Client: How does a small helical binder cover a surface where greasy leucine, methionine and aromatic side chains lie among polar and charged ones? The target is an AbiV family abortive infection protein from Amycolatopsis.

Target sequence: MAQRTSALTPEQARAFGEAALANAAALLDDAKILLDHHKWARACALAALAAEEYGKFQLCKQVAISPPADWSTFWHALKTHDPKIRAWSGELLDSMQPPGGGGEDAWNRARDVMTIPNSTFAKAVTGSKMSAFYADWDDLSGQPLIPGDRVNEHLARNMVNAASRVVRQNDPALKR

Starting minibinder: MITEREAILLAAKFQDMLESGDYDYEEMKEIVEKLREAGENPNEEWDFFGDFYQIAEIMEEELEEIE

In silico complex, binder last:
């Protein structure tokens, strides 16, 4: 199957990015409803999807500013988890940077290291999403792994909080 | 109890050793333990970024592969 190579104008890329951001906000609204009903796995799964949609918004912003020579790279990034998660996590880490003080170099280094391709953080976010969506099999115990047993309240609330932090900064409809 | 920022810095230090190949196995094991403990005793003020129990599990798997 041929790779997607469609070029977007900056206006089209911005419009696509804004649609992704709006979708991230909508997913978070749904996730919060699920939290209120103690549906931890579903809330976590939707929040992880919102983080990826936020990552999509960031990737669209990047190509609107600096259009790539090879558009297939952009479309490939949108189809995979890691580039979107890295875009989201980079913004999350930037939002957590301590205000003008000692440790800025260590924090910038941490951000760079934690946003490399396939970092342990990116693997943890992807793993949490997969655990929250899909039944799986545990070869060691010979038992199925069920999302409701793998995702607790803490993980669900943390995923919703993390995704909300950066989406909130870009969507006035999501205050706080 | 470590702060969320300290947990992130420890995770980054582990990742840096993993990428460079300049392993300090004792320190890497200590980081895994600290992050697991942080993940077991979550602070309500933290954002998700630090689901450190799951991160510690992945780090332990990575450490076993290089040891």
């Amino acid at each position: 199957m041929a790779q997607r190579t469609s070029a977007l104008t900056p206006e089209q890329a911005r419009a696509f990015g804004e649609a992704a951001l709006a979708n991230a906000a909508a997913l978070l609204d749904d996730a919060k409803i699920l939290l209120d009903h103690h549906k931890w796995a579903r809330a976590c799964a939707l929040a992880a999807l919102a983080a990826e949609e936020y990552g999509k918004f960031q990737l669209c912003k990047q190509v609107a500013i600096s259009p790539p020579a090879d558009w297939s790279t952009f479309w490939h990034a949108l189809k995979t988890h890691d580039p979107k998660i890295r875009a989201w996590s980079g913004e999350l880490l930037d939002s957590m940077q301590p205000p003008g003080g000692g440790g800025e170099d260590a924090w910038n280094r941490a951000r760079d290291v934690m946003t490399i391709p396939n970092s342990t953080f990116a693997k943890a976010v992807t793993g949490s999403k997969m655990s929250a969506f899909y039944a799986d099999w545990d070869d060691l115990s010979g038992q199925p792994l069920i999302p409701g047993d793998r995702v607790n309240e803490h993980l669900a609330r943390n995923m919703v909080n993390a995704a909300s932090r950066v989406v909130r900064q870009n969507d006035p409809a999501l205050k706080r | 109890m470590i702060t969320e920022r300290e947990a992130i810095l420890l995770a980054a230090k582990f990742q840096d050793m993993l990428e460079s190949g300049d392993y300090d196995y004792e320190e890497m094991k200590e980081i895994v333990e600290k992050l697991r403990e942080a993940g077991e005793n979550p602070n309500e003020e933290w954002d998700f970024f630090g689901d450190f129990y799951q991160i510690a599990e992945i780090m332990e798997e990575e450490l076993e592969e290089i040891e």

Consultant: It has to bury the nonpolar patches without stranding polar groups. Initially, the binder's first helix lies against target M96, W107 and M114, a loop reaches toward R165, and its third helix meets T120, K123 and A124. The binder has 67 residues, so every higher number belongs to the target. All structures and outcomes here are computed, by comparing predicted interfaces, and none is measured. Each design is judged against the reference, the best design so far.

Client: What happens with D47N and F48I?

Consultant: The design scores level with the start, which remains the reference. N47 gives up the aspartate's salt bridge to target R165, while I48 rests against L92 and R165, where phenylalanine only grazed N158 and A162. The loss and gain may offset each other.

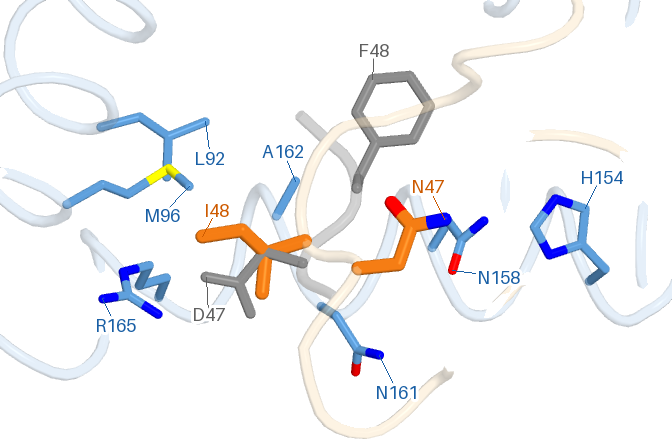
F48I and D47N near target L92, N158 and R165, with old side chains in gray, new ones in orange and target residues in blue. Each close-up shows one of several predicted models, with close polar atoms joined by dashes; only those that persist from model to model count as bonds in the text.

Client: And F48Y, F49L and G50I together?

Consultant: That scores above the reference and replaces it. Y48 lies against target H154 and N158, while L49 keeps L92 and trades F121 for M96, N161 and R165. I50 now covers F121, where glycine had no steady contact, and the backbones of 48 and 50 both hydrogen-bond to N158. The loop seems better seated, though no single substitution can take the credit.

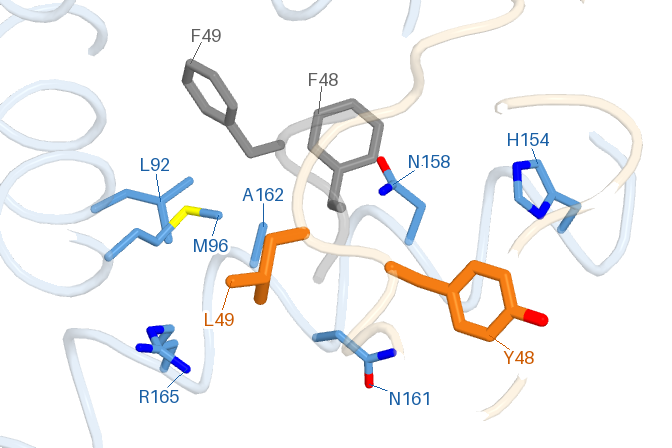
F49L and F48Y beside target L92, M96, H154, N158 and R165.

Client: How about A12T with Y48M?

Consultant: It scores far below the reference and is dropped. There is no reliable binding pose from which to read new contacts. A12 sat against target A110 and M114, where a branched threonine may be too bulky, but Y48 and its contacts with H154 and N158 are altered too.

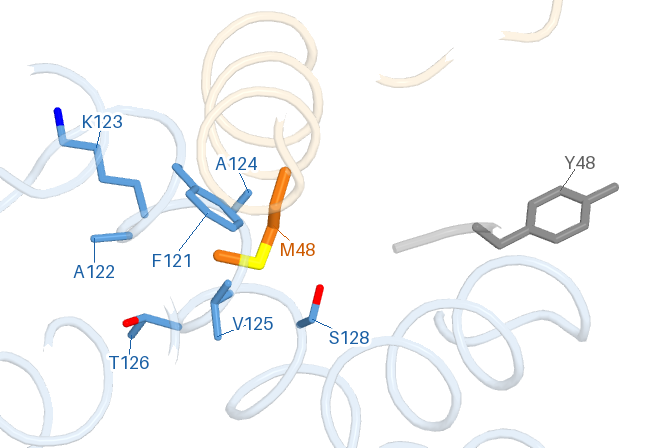
Y48M laid onto the earlier design's pose, with target F121, K123, A124 and S128.

Client: What do Q54E and E62R do?

Consultant: The score is essentially unchanged, so the reference stays. E54 meets target A124 as glutamine did. R62 exchanges a salt bridge with K123 and a hydrogen bond to T120 for a bond to the N118 backbone, which may compensate for bringing two positive charges together.

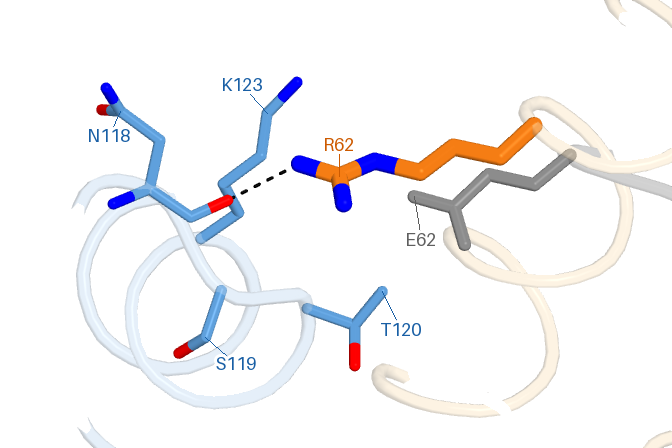
E62R near target N118, T120 and K123.

Client: What about R5F, Y48W and L49K?

Consultant: They score on a par with the reference and are not kept. F5 retains target P98 and W107 but loses arginine's hydrogen bond to the M96 backbone. W48 merely brushes N161, and K49 still touches L92 and M96 while placing its charge near R165. The contacts don't explain why this costs so little.

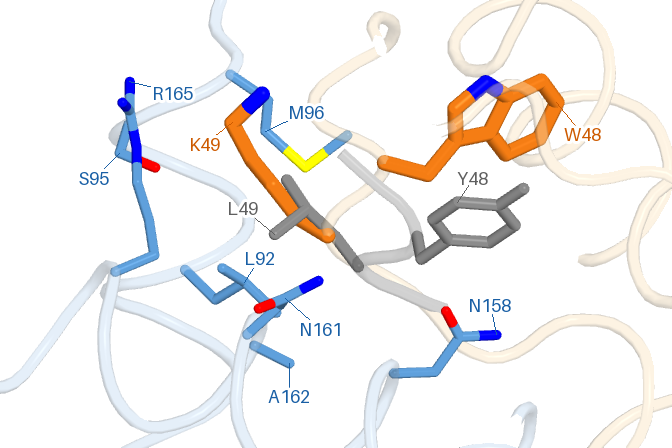
L49K and Y48W with target L92, M96, N161 and R165.

Client: Suppose the substitutions are I8V, D16N and I55F.

Consultant: The design falls far below the reference and is set aside, with no dependable pose. Previously I8 nestled against target L93, M96 and W107, D16 skimmed V113, and I55 met T120. A phenyl ring could crowd the third helix, but the three effects cannot be separated.

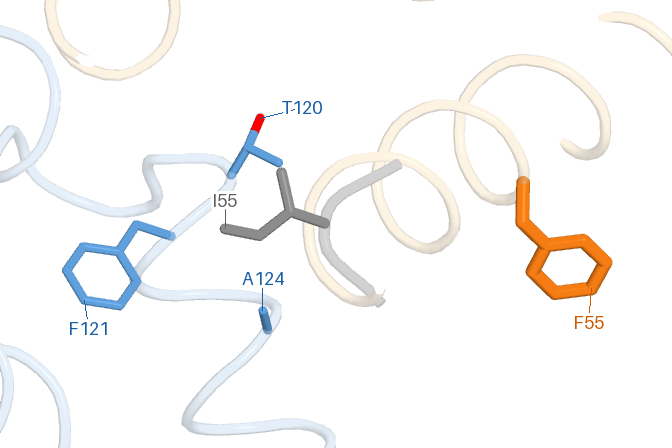
I55F superposed on the earlier design's pose, near target T120, F121 and A124.

Client: Where do R5K and Q15L land?

Consultant: Below the reference, which stands. Q15 hydrogen-bonded to target T120, including its backbone, while touching V113, I116 and S119. Leucine has no amide for those bonds and contacts only V113 and M114. K5 keeps P98 and W107 but loses the bond to the M96 backbone. The missing hydrogen bonds are a plausible cause.

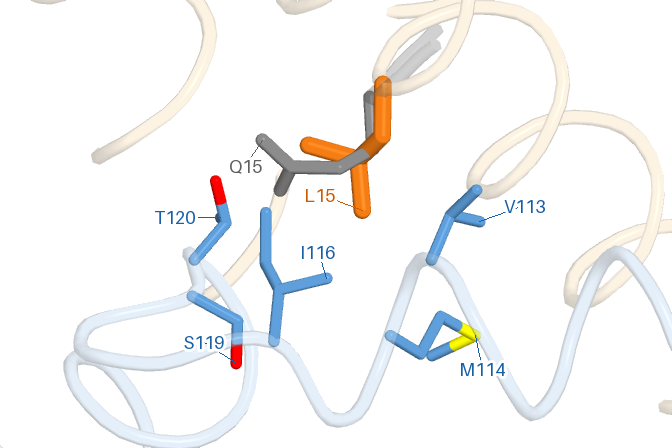
Q15L among target V113, M114, I116, S119 and T120.

Client: And D47T, Y48H and D51Y?

Consultant: This also scores below the reference and is discarded. Y51 reaches a nonpolar cluster including target W88, F121 and M159, and H48 moves onto L92 and M96. However, the backbone bonds from 48 and 51 to N158 disappear, as do D47's links to N161 and R165. The new burial apparently fails to repay the loop's rearrangement.

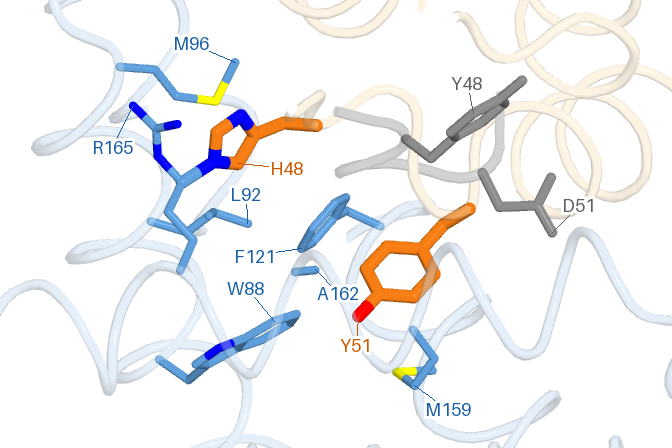
D51Y and Y48H with target W88, L92, M96, F121 and M159.

Client: What comes of E4I, Q15F and L18M?

Consultant: A score far below the reference, so none is retained. The model cannot place this binder with confidence. E4 had touched target M96, and L18 only grazed T120. Phenylalanine cannot make Q15's side-chain hydrogen bonds, which makes it a suspect, though not an isolated one.

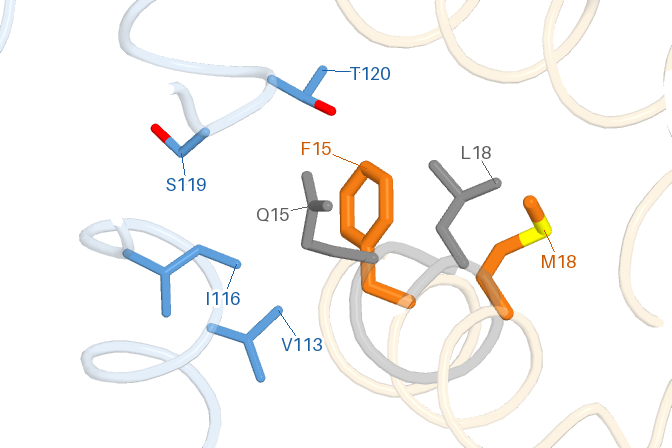
Q15F and L18M near target V113, I116, S119 and T120.

Client: How do L49F and I58V fare?

Consultant: They score about even, leaving the reference in place. F49 leaves target L92 and M96 and lies along N161, A162 and R165, while D47 loses its salt bridge. V58 keeps isoleucine's partners, T120, K123 and A124, and I55 gains A124. The shorter side chain seems sufficient at 58.

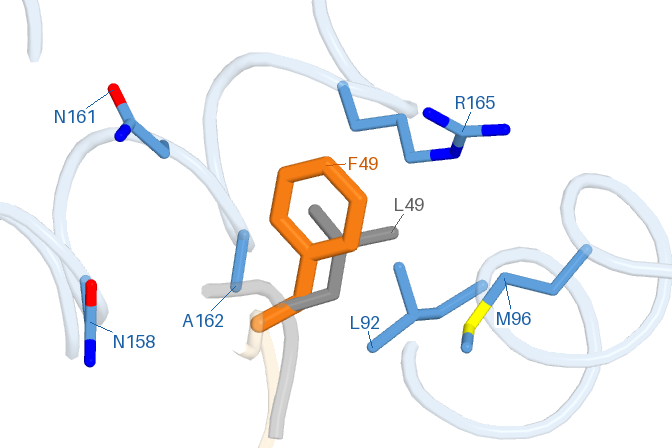
L49F beside target L92, M96, N161, A162 and R165.

Client: What if Q15L is paired with D51L?

Consultant: The pair scores far below the reference and is rejected. No trustworthy pose emerges. Q15 had bonded to target T120, while D51 touched L155 and bonded through its backbone to N158. Making both nonpolar may unsettle two separate parts of the interface at once.

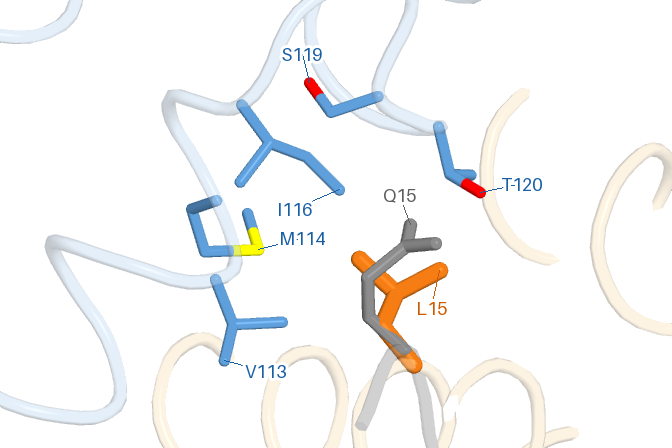
Q15L with target V113, I116, S119 and T120.

Client: What about I8W, G39T and I58Q?

Consultant: The reference holds, as this scores below it. W8 adds target M114 and F121 to isoleucine's contacts, and T39 makes a backbone bond to H154. Yet Q58 and Q54 both lose A124, R5 loses its bond to M96, and D47 its salt bridge. The large ring may shift the binder, or glutamine may suit the small nonpolar A124 poorly.

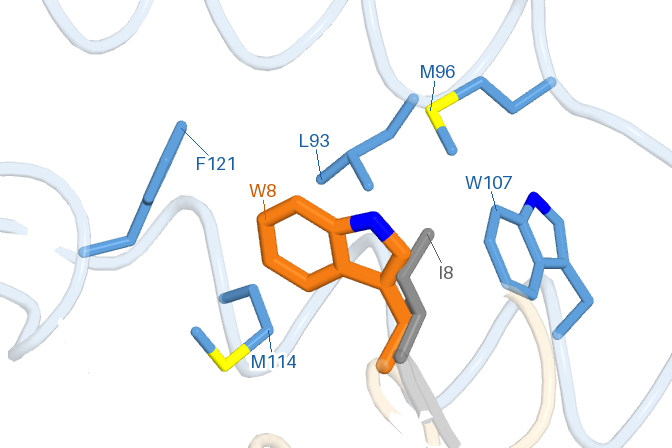
I8W among target L93, M96, W107, M114 and F121.

Client: And E4S, A12E and I50V?

Consultant: Those score far below the reference and go no further; the pose is too uncertain to interpret. Glutamate at 12 would push a larger, charged group toward target A110 and M114, which fits the earlier result with threonine. Shortening E4 beside M96 or I50 beside F121 could also contribute.

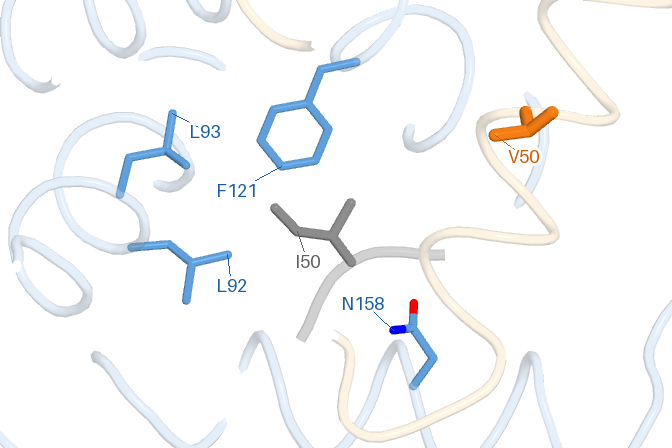
I50V overlaid on the earlier design's pose, with target L92, L93, F121 and N158.

Client: What do I8V, W46G and L49E give?

Consultant: A design that scores above the reference, so all three carry forward. E49 leaves target L92 and M96, touches A162 and takes over from D47 as the salt-bridge partner of R165. V8 keeps L93 and W107 but releases M96. Position 46 has no steady contact before or after, although glycine may let the loop relax. The charge pairing is a plausible contributor, but it is not isolated, and lysine at 49 was tolerated.

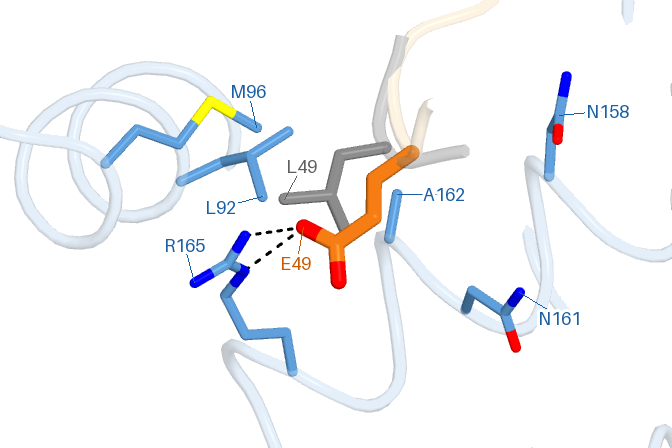
L49E near target L92, M96, A162 and R165.

Client: How about I58V with M59A?

Consultant: This scores above the reference and becomes the new one. V58 preserves the contacts with target T120, K123 and A124. A59 withdraws almost entirely from T120, while E62 now rests on that threonine and hydrogen-bonds to it. Less bulk may let the helix settle. I58V was in a level design earlier, which hints at M59A, but the surrounding sequence differed.

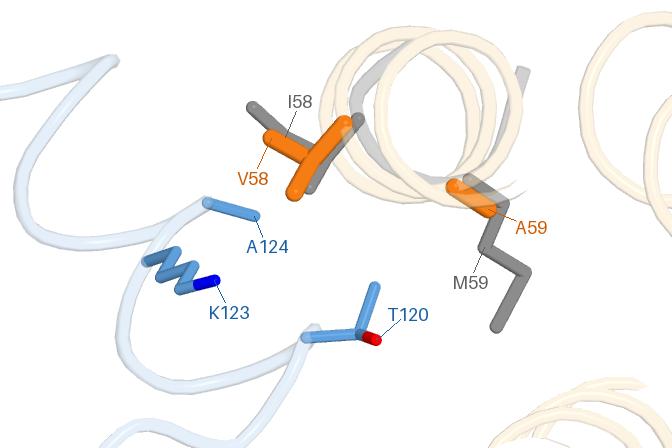
I58V and M59A facing target T120, K123 and A124.

Client: What happens with A11T, A12G and Y48Q?

Consultant: The score matches the reference closely, and nothing is adopted. T11 touches target M114 as alanine did. G12 loosens contact with A110 and M114, while V8 gains M114 and L9 gains A106, perhaps in compensation. Q48 only brushes N158, losing the backbone bond without evident cost.

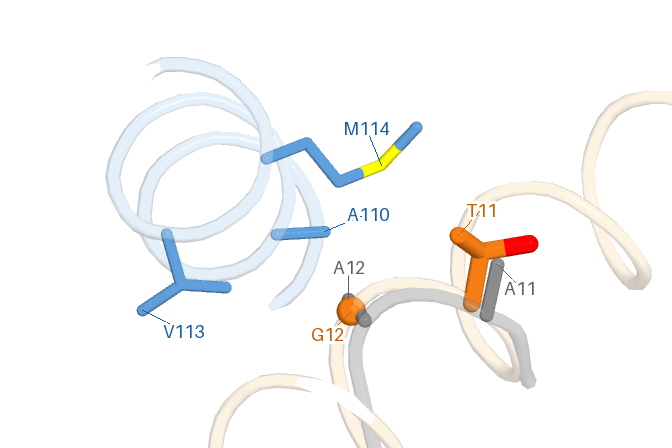
A12G and A11T beside target A110, V113 and M114.

Client: And A11T and A12G with Y25L?

Consultant: Again it scores level, and the reference is unchanged. The first helix repeats the same exchange around target A110, M114 and A106. Neither tyrosine nor leucine at 25 contacts the target steadily. Both results suggest that position 12 can shrink, at least alongside T11.

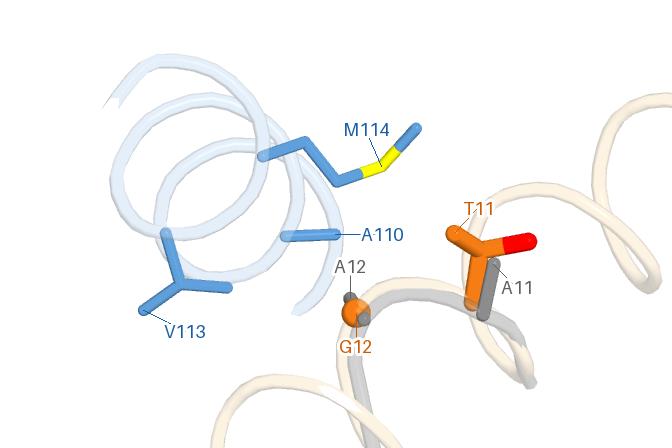
A12G and A11T with target A110, V113 and M114.

Client: Which design is best overall?

Consultant: The one carrying I8V, W46G, F48Y, F49E, G50I, I58V and M59A. It scores far above the start and has a confidently predicted interface, though real binding is unknown.

Its sequence: MITEREAVLLAAKFQDMLESGDYDYEEMKEIVEKLREAGENPNEEGDYEIDFYQIAEVAEEELEEIE

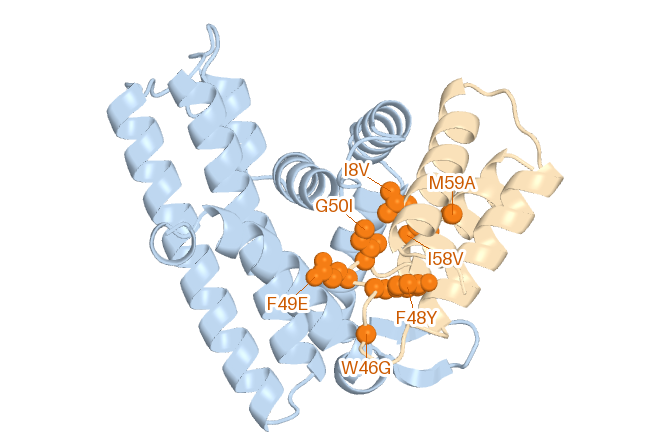
The final complex, with the target pale blue, the binder pale orange and side chains that differ from the start as orange spheres.

Client: So what does this target want from a binder?

Consultant: The predictions favor three contact regions, with the caution that substitutions always came in groups. On the first helix, they favor R5 along target P98 and W107, a modest aliphatic residue at 8 against L93 and W107, and alanine or glycine at 12. Glutamine at 15 supplies hydrogen bonds to T120, and every design replacing it scored lower.

In the loop, they favor isoleucine at 50 over target L92, M96 and F121, and aspartate at 51, which finally bonds to S128. The best design pairs E49 with R165 and bonds the Y48 backbone to N158, though both positions accept some alternatives. On the third helix, compact I55 and V58 cover A124, with a small residue at 59 and E62 reaching T120 and K123.

The predictions argue against larger residues at 12, nonpolar ones at 15 or 51, and possibly big rings at 8 or 55. Extra contact area is not enough here: the modelled interface favors compact nonpolar side chains that leave room for the neighboring polar bonds.